# Substitutions in a nanobody against a cupin protein

The target was a cupin domain-containing protein from Salipaludibacillus agaradhaerens.

Target sequence: MLMEVAFKAGGIGESHSHLHEQISYCFKGKVAFHIDGETLRIHAGQSVVIPSHTEHGVTALEDNTLRDAFTPLRQELLNT

Starting nanobody, numbered sequentially along the chain: QVQLVESGGGLVQAGGTLKLSCAASGSISDAVLLAWYRQAPGKQRELVASIDSEGDTNYADSVKGRFTISKDNAENTLYLRMNSLKPEDTAVYYCKAIYPERPRFEDYWGQGTQVTVSS

The predicted pose of the binder on its target:
């Protein structure tokens, strides 16, 4: 399943964890991820893998567009 | 926890210059983003300028070429130099810092400093 997410610079995404593995691809801009106590910065053309059951958060360093993919499928997102 | 205190606001004639300071109670080198926001009466708070830990800056279109964000890690201070001020720059200006605190990013805000630009 693929989702598009966009933040304005300075925005903070909510921290959470889930059973699905997540791959976040930065399509435009620059973001920072806080994953399992580590801070990773990605910009356009880069991706990060977020393992299942891993607490993570995101903040926008620039206006951006992310595309997130999940494995296995996140069924709760299909019911919305 | 980090405390942020803005200073340098005031009344200035259009075309004038001000320099805002934001003193932090802790290290700003650990912040992933430092930013200035402003809020005019009856409007939503808006990003004015930001600087990240790698030194990359971002500016609102309305202030590009007139405002400059900078920081001094040794003094734990964020700055905003504002040139060619216009009446529409009148607002309360806020300092913001974002830190990588487990398990999430946390933001901290100053209380704001008033900037008033008269024609």
């Amino acid at each position: 399943m693929l989702m598009e997410v966009a933040f304005k610079a300075g925005g903070i995404g909510e921290s959470h964890s889930h059973l699905h593995e997540q791959i976040s691809y930065c399509f435009k801009g620059k973001v920072a991820f806080h994953i399992d106590g580590e801070t990773l910065r990605i910009h356009a053309g880069q991706s990060v893998v977020i393992p299942s059951h891993t607490e993570h958060g995101v903040t926008a360093l620039e206006d951006n567009t992310l595309r997130d993919a999940f494995t296995p499928l996140r069924q709760e997102l299909l019911n919305t | 926890q980090v405390q942020l205190v803005e200073s340098g606001g005031g009344l200035v004639q259009a075309g004038g210059t001000l320099k805002l300071s934001c003193a932090a109670s802790g290290s700003i080198s650990d912040a992933v983003l430092l930013a200035w926001y402003r809020q005019a009466p009856g409007k939503q708070r808006e990003l004015v300028a930001s600087i990240d830990s790698e030194g990359d800056t971002n500016y609102a279109d309305s202030v590009k070429g007139r405002f400059t964000i900078s920081k001094d890690n040794a003094e734990n201070t964020l700055y905003l130099r504002m040139n060619s001020l216009k009446p529409e720059d009148t607002a309360v200006y806020y300092c913001k810092a974002i830190y990588p605190e487990r398990p999430r990013f946390e933001d901290y805000w100053g209380q704001g400093t008033q900037v008033t630009v008269s024609s």

Every structure, gain and loss described here was a computational estimate, not a measurement.

Candidate 1 was E54D+P103T. In the nanobody's CDR2, Glu54 formed a salt bridge with target Lys30 and lay against Arg41, while Pro103 in CDR3 touched target Glu55 and hydrogen-bonded through its backbone to Ser15. The pair was computed to be favorable and became the baseline. Asp54 formed salt bridges with both Lys30 and Arg41, and Thr103 kept proline's contacts. CDR3 gained contacts with target His34, though binder Ser53 lost its hydrogen bond to Arg41. The shorter acid may have fitted the two positive charges better.

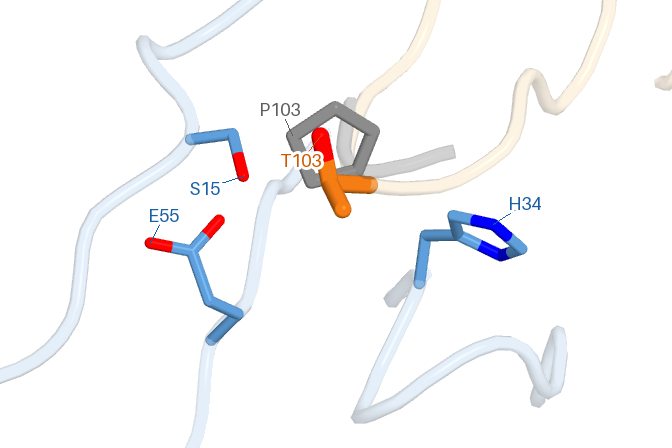
P103T beside target Ser15, His34 and Glu55, with the old side chain gray, the new one orange and target residues blue. Each close-up shows one of several predicted models, with close polar atoms joined by dashes; the text goes by what most predictions agree on, which may be fewer bonds.

Candidate 2 was S29A+E101R+F105G. Ser29 in CDR1 had no lasting contact, the backbone of Glu101 bonded to target His34, and Phe105 covered a broad target patch including Ile12, His34 and Thr59. The set was computed to be favorable and was carried forward. Ala29 stayed uninvolved, and Arg101 and Gly105 only grazed the target, but binder Arg102 gained a salt bridge and a backbone hydrogen bond with target Asp36 as some His34 contacts faded. Removing the ring perhaps let CDR3 settle against that target loop.

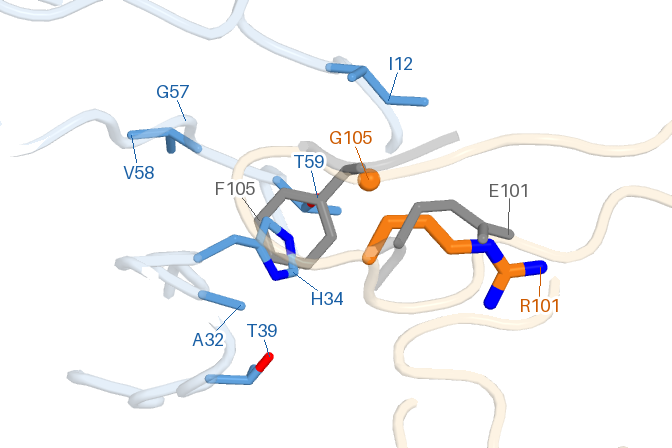
F105G and E101R, with target residues including Ile12, His34, Thr39 and Thr59.

Candidate 3 combined L33F+S53A+N58T. Leu33 in CDR1 rested on target Leu61, while in CDR2 Ser53 brushed target Arg41 and Asn58 met target Glu62. Computed to be favorable, this became the new baseline. The binder's Phe33 reached target Ala9 and Gly10 as well as Leu61, Ala53 settled against Arg41, and Thr58 stayed on Glu62. Broader nonpolar packing plausibly outweighed the losses, which included a salt bridge from binder Arg102 to target Glu55.

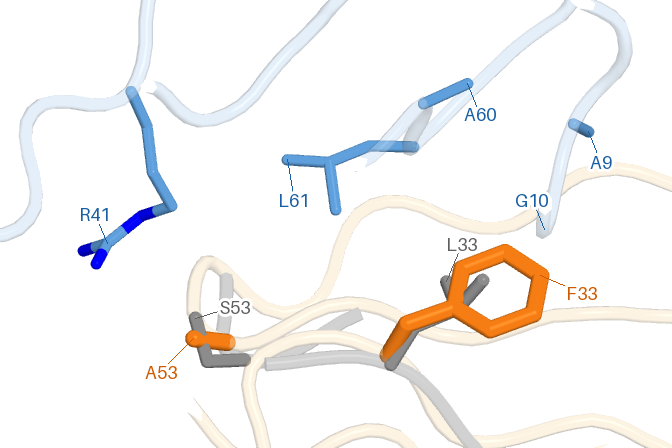
L33F and S53A, with target Ala9, Gly10, Arg41 and Leu61.

Candidate 4 made two CDR3 substitutions, R102E+D107F. Arg102 paired its backbone with target Asp36 and Gly37 and its charge with Asp36, and Asp107 lay against target Ile12. The result was computed to be strongly unfavorable, so the baseline stood. No reliable binding arrangement emerged, but repulsion between Glu102 and target Asp36 was a reasonable suspect.

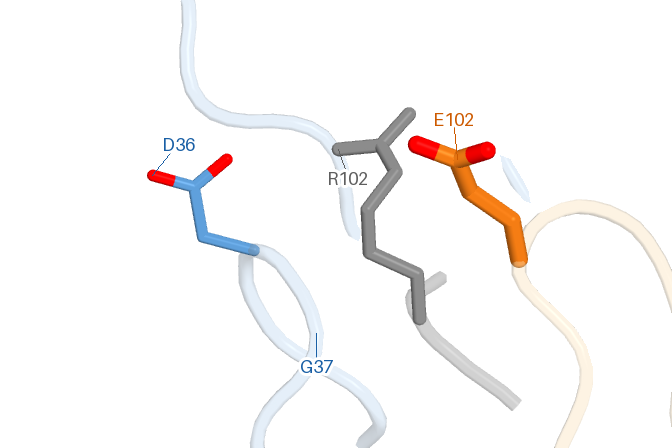
R102E beside target Asp36 and Gly37.

Candidate 5 was D54E+R104G+G105F. Asp54 bridged target Lys30 and Arg41, while Arg104 and Gly105 skimmed the surface around target Ile12 and His34. The trio was computed to be unfavorable and was dropped. Phe105 regained its broad patch and Glu54 kept both salt bridges, but CDR2 lost packing against target Arg41 and Leu61. Extra contact in one loop may have come at another's expense.

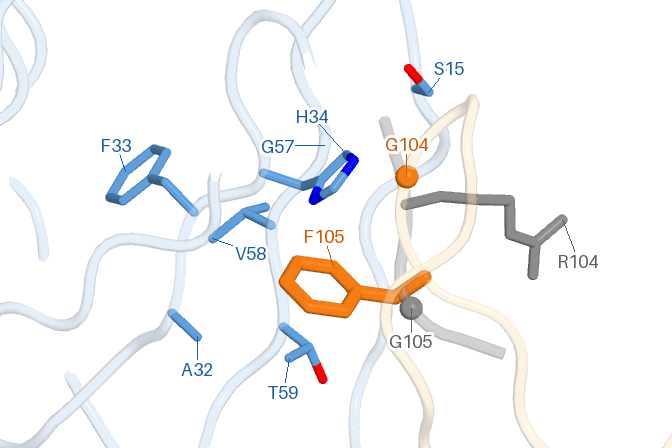
G105F and R104G, with target residues including Ser15, His34 and Thr59.

Candidate 6 altered CDR2 with D52W+A53D. Asp52 formed a salt bridge with target Lys30, touched Leu61 and sat near the like-charged Glu62, and Ala53 leaned on target Arg41. This pair was computed to be strongly unfavorable. Trp52 touched all three of aspartate's neighbors and bonded to the Leu61 backbone, and Asp53 paired with Arg41. These new contacts apparently could not replace the lost charge pairing with Lys30.

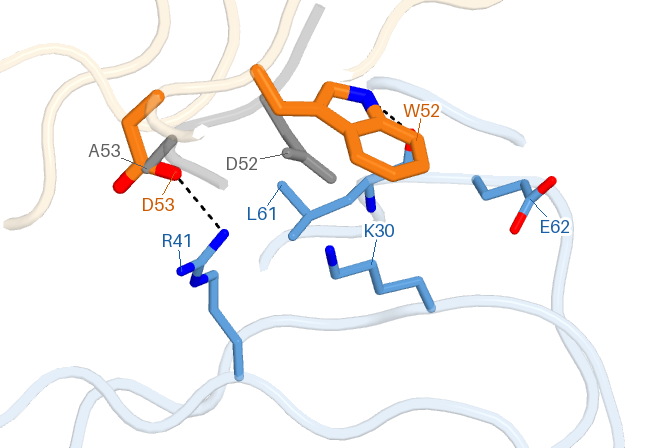
D52W and A53D among target Lys30, Arg41, Leu61 and Glu62.

Candidate 7 was F33R+D52F. The binder's Phe33 spanned target Ala9, Gly10 and Leu61, and Asp52 paired with target Lys30. The effect was computed to be highly unfavorable, and the nanobody could not be placed with confidence. Putting a charge on a nonpolar patch and removing one from a salt bridge could both have hurt.

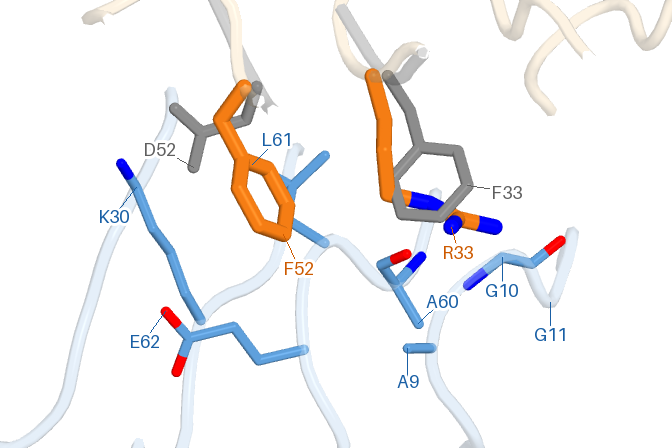
F33R and D52F laid onto the baseline's pose, near target Ala9, Gly10, Lys30 and Leu61.

Candidate 8 introduced V32Y+A53L. Val32 in CDR1 sat against target Thr59 and Leu61, and Ala53 against target Arg41. These substitutions were computed to be unfavorable. Tyr32 instead met target Ala32, Thr39 and Arg41, Leu53 hardly reached Arg41, and binder Asp52 came away from Leu61. The larger side chains probably fitted this area less well.

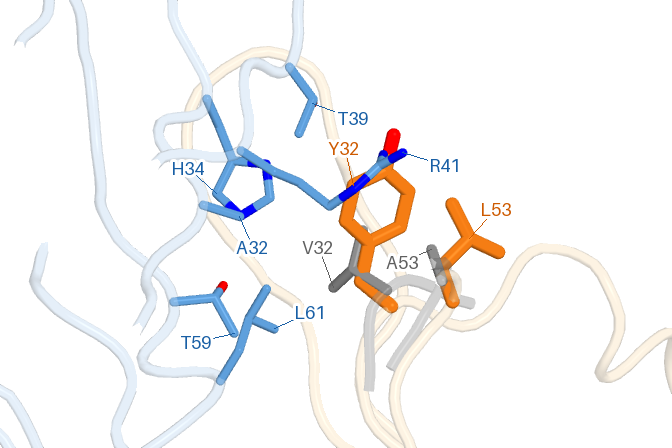
V32Y and A53L, with target Ala32, Thr39, Arg41, Thr59 and Leu61.

Candidate 9, D52N+R102W, replaced the residues that formed salt bridges with target Lys30 and Asp36, respectively. It was computed to be strongly unfavorable. Asn52 made only glancing contact, while Trp102 stayed against the target loop but kept a backbone bond only to Gly37. Losing both charge pairs was the likely cost, despite a new one between binder Arg104 and target Glu14.

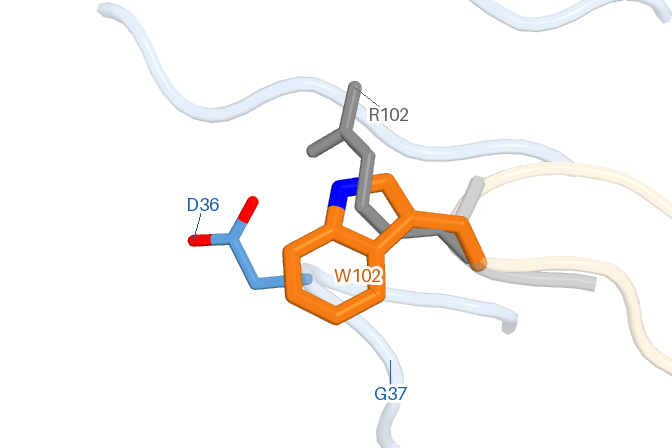
R102W beside target Asp36 and Gly37.

Candidate 10 was D52Q+G105N. Asp52 engaged target Lys30 and Leu61, and Gly105 lightly touched target Ile12, His34 and Thr59. The combination was computed to be very unfavorable. With no dependable complex to inspect, the cause was uncertain, though the missing negative charge at position 52 fitted the earlier pattern.

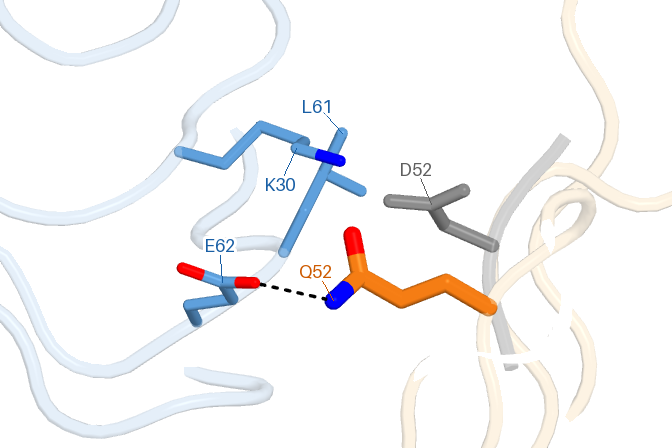
D52Q near target Lys30, Leu61 and Glu62.

Candidate 11 joined D54E+I98T+T103R. Asp54 bridged target Lys30 and Arg41, and Ile98 in CDR3 covered target Gly10, Ile12 and Thr59. Thr103 hydrogen-bonded to target Ser15 and Gly57 and touched Glu55. The set was computed to be strongly unfavorable. Arg103 gained a salt bridge with Glu55 but lost threonine's side-chain bond to Ser15, Glu54 lost the Arg41 bridge, and Thr98 scarcely met the target. Any of these losses could have contributed.

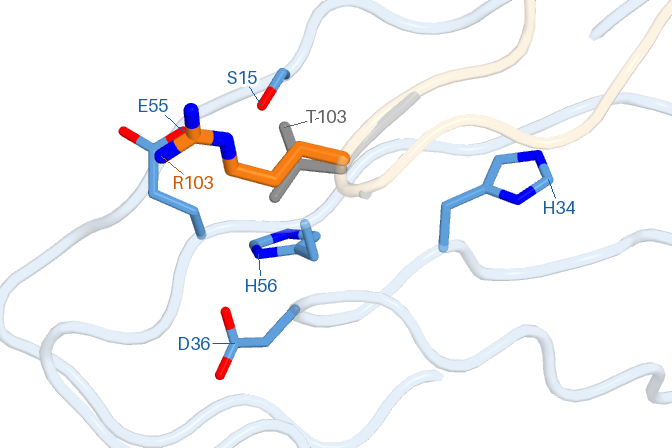
T103R with target Ser15, His34, Asp36, Glu55 and His56.

Candidate 12 was S50G+I98V+P100L. Ser50 in CDR2 grazed target Leu61, Ile98 rested on the patch around target Ile12, and Pro100 brushed target His34 and Thr39. This was computed to be unfavorable by a wide margin. No trustworthy structure resulted, so reduced packing at position 98 or a reshaped CDR3 remained guesses.

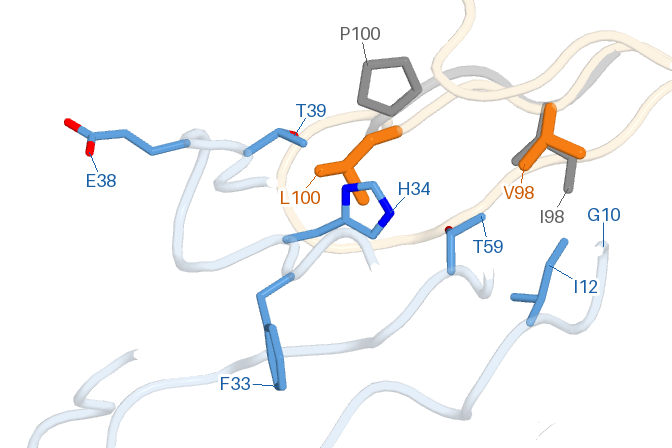
I98V and P100L laid onto the baseline's pose, near target Gly10, Ile12, His34, Thr39 and Thr59.

Candidate 13 carried V32L+D54E+R102Y. Val32 touched target Thr59 and Leu61, Asp54 paired with target Lys30 and Arg41, and Arg102 held target Asp36 and Gly37. The outcome was computed to be unfavorable. Leu32 shifted to target Thr39, Glu54 kept only Lys30, and Tyr102 lacked the salt bridge and backbone bond to Asp36. A new bridge from binder Arg104 to target Glu14 again seemed insufficient compensation.

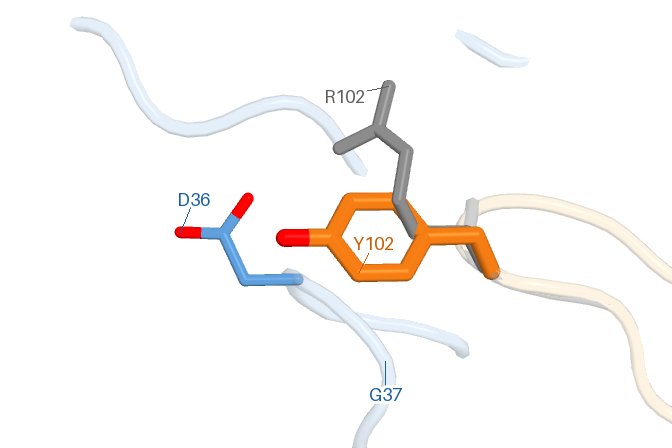
R102Y beside target Asp36 and Gly37.

Candidate 14 was F33L+T103R. The binder's Phe33 lay across target Ala9, Gly10 and Leu61, and Thr103 contacted target Ser15, Glu55 and Gly57. The pair was computed to be strongly unfavorable. Leu33 reached only Leu61, although framework Leu47 picked up Ala9, and Arg103 kept the backbone bonds without the side-chain bond to Ser15. Both the ring and the hydroxyl may have mattered.

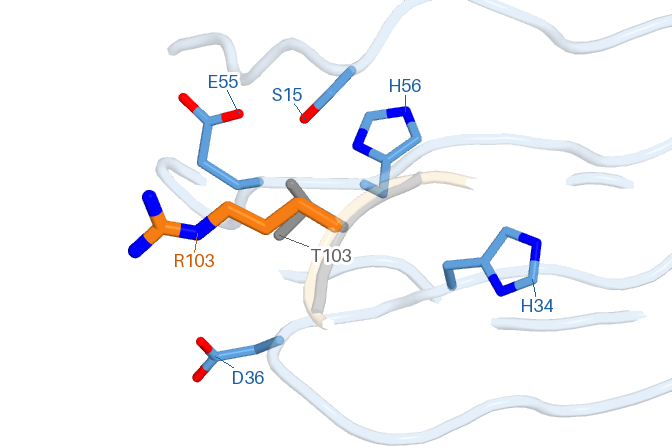
T103R among target Ser15, His34, Asp36, Glu55 and His56.

Candidate 15, F33V+D107V, replaced the ring over target Ala9, Gly10 and Leu61 and the aspartate against target Ile12. It was computed to be highly unfavorable. Val107 still met Ile12, but Val33 retained only Leu61, and CDR2 lost packing on target Leu61 and Arg41. The contacts pointed toward the smaller residue at 33, without clearing Val107.

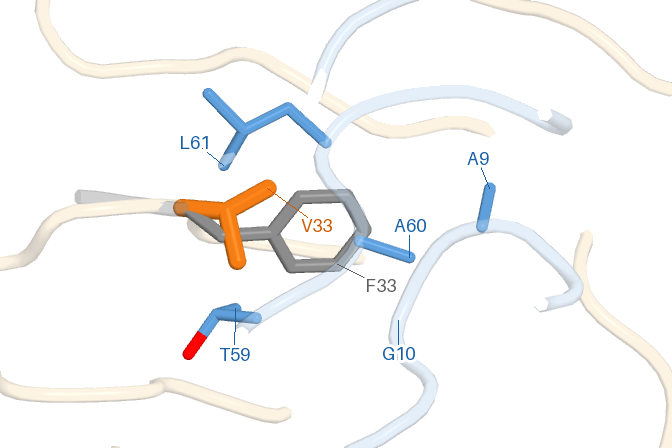
F33V with target Ala9, Gly10, Thr59, Ala60 and Leu61.

Candidate 16 was V32S+K96S. Val32 rested on target Thr59 and Leu61, and Lys96 in CDR3 hydrogen-bonded to the backbone of target Gly10. The change was computed to be strongly unfavorable. The nanobody sat differently, with Ser32 bonding to target Gly37 and Thr39 and Ser96 making no stable contact. The original residues may have helped hold its orientation.

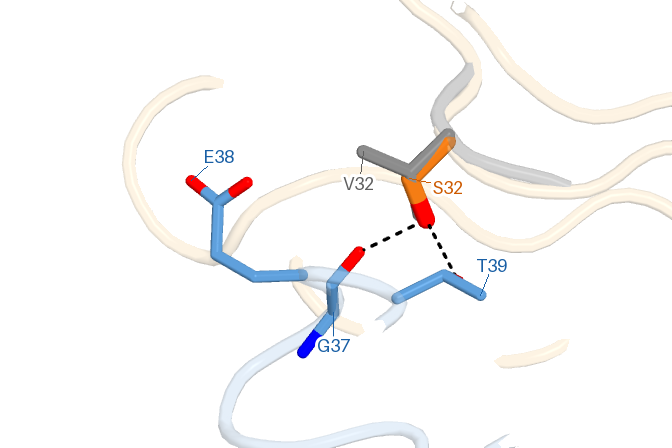
V32S with the old binder laid onto the new pose, beside target Gly37, Glu38 and Thr39.

The best design overall was candidate 3, which had accumulated S29A+L33F+S53A+E54D+N58T+E101R+P103T+F105G. It was computed to be far more favorable than the start, with a confidently predicted interface.

Final sequence: QVQLVESGGGLVQAGGTLKLSCAASGSIADAVFLAWYRQAPGKQRELVASIDADGDTTYADSVKGRFTISKDNAENTLYLRMNSLKPEDTAVYYCKAIYPRRTRGEDYWGQGTQVTVSS

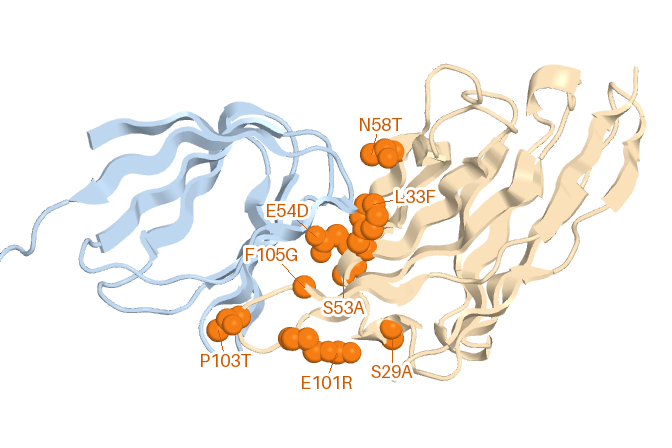
The final complex, with the target pale blue, the binder pale orange and side chains that differ from the start as orange spheres.

Because substitutions always came in groups, the target's preferences had to be inferred from recurring patterns. The predictions favored an acidic CDR2, with binder Asp52, Asp54 and Asp56 around target Lys30 and Asp54 also reaching Arg41. For the target surface formed by Ala9, Gly10, Ile12, Thr59 and Leu61, they favored a compact Val32, an aromatic Phe33 and a nonpolar Ile98, with Lys96 bonding to the target backbone. Further along CDR3, they favored a positive Arg102 against target Asp36 and a small, hydroxyl-bearing Thr103 at target Ser15.

The predictions disfavored candidates that removed the charge at binder position 52, replaced Arg102, lengthened Asp54, enlarged Val32 or shrank the side chains at 33 or 98. They also preferred designs with glycine at 105 to those with phenylalanine, which suggested avoiding added bulk when it costs contacts elsewhere.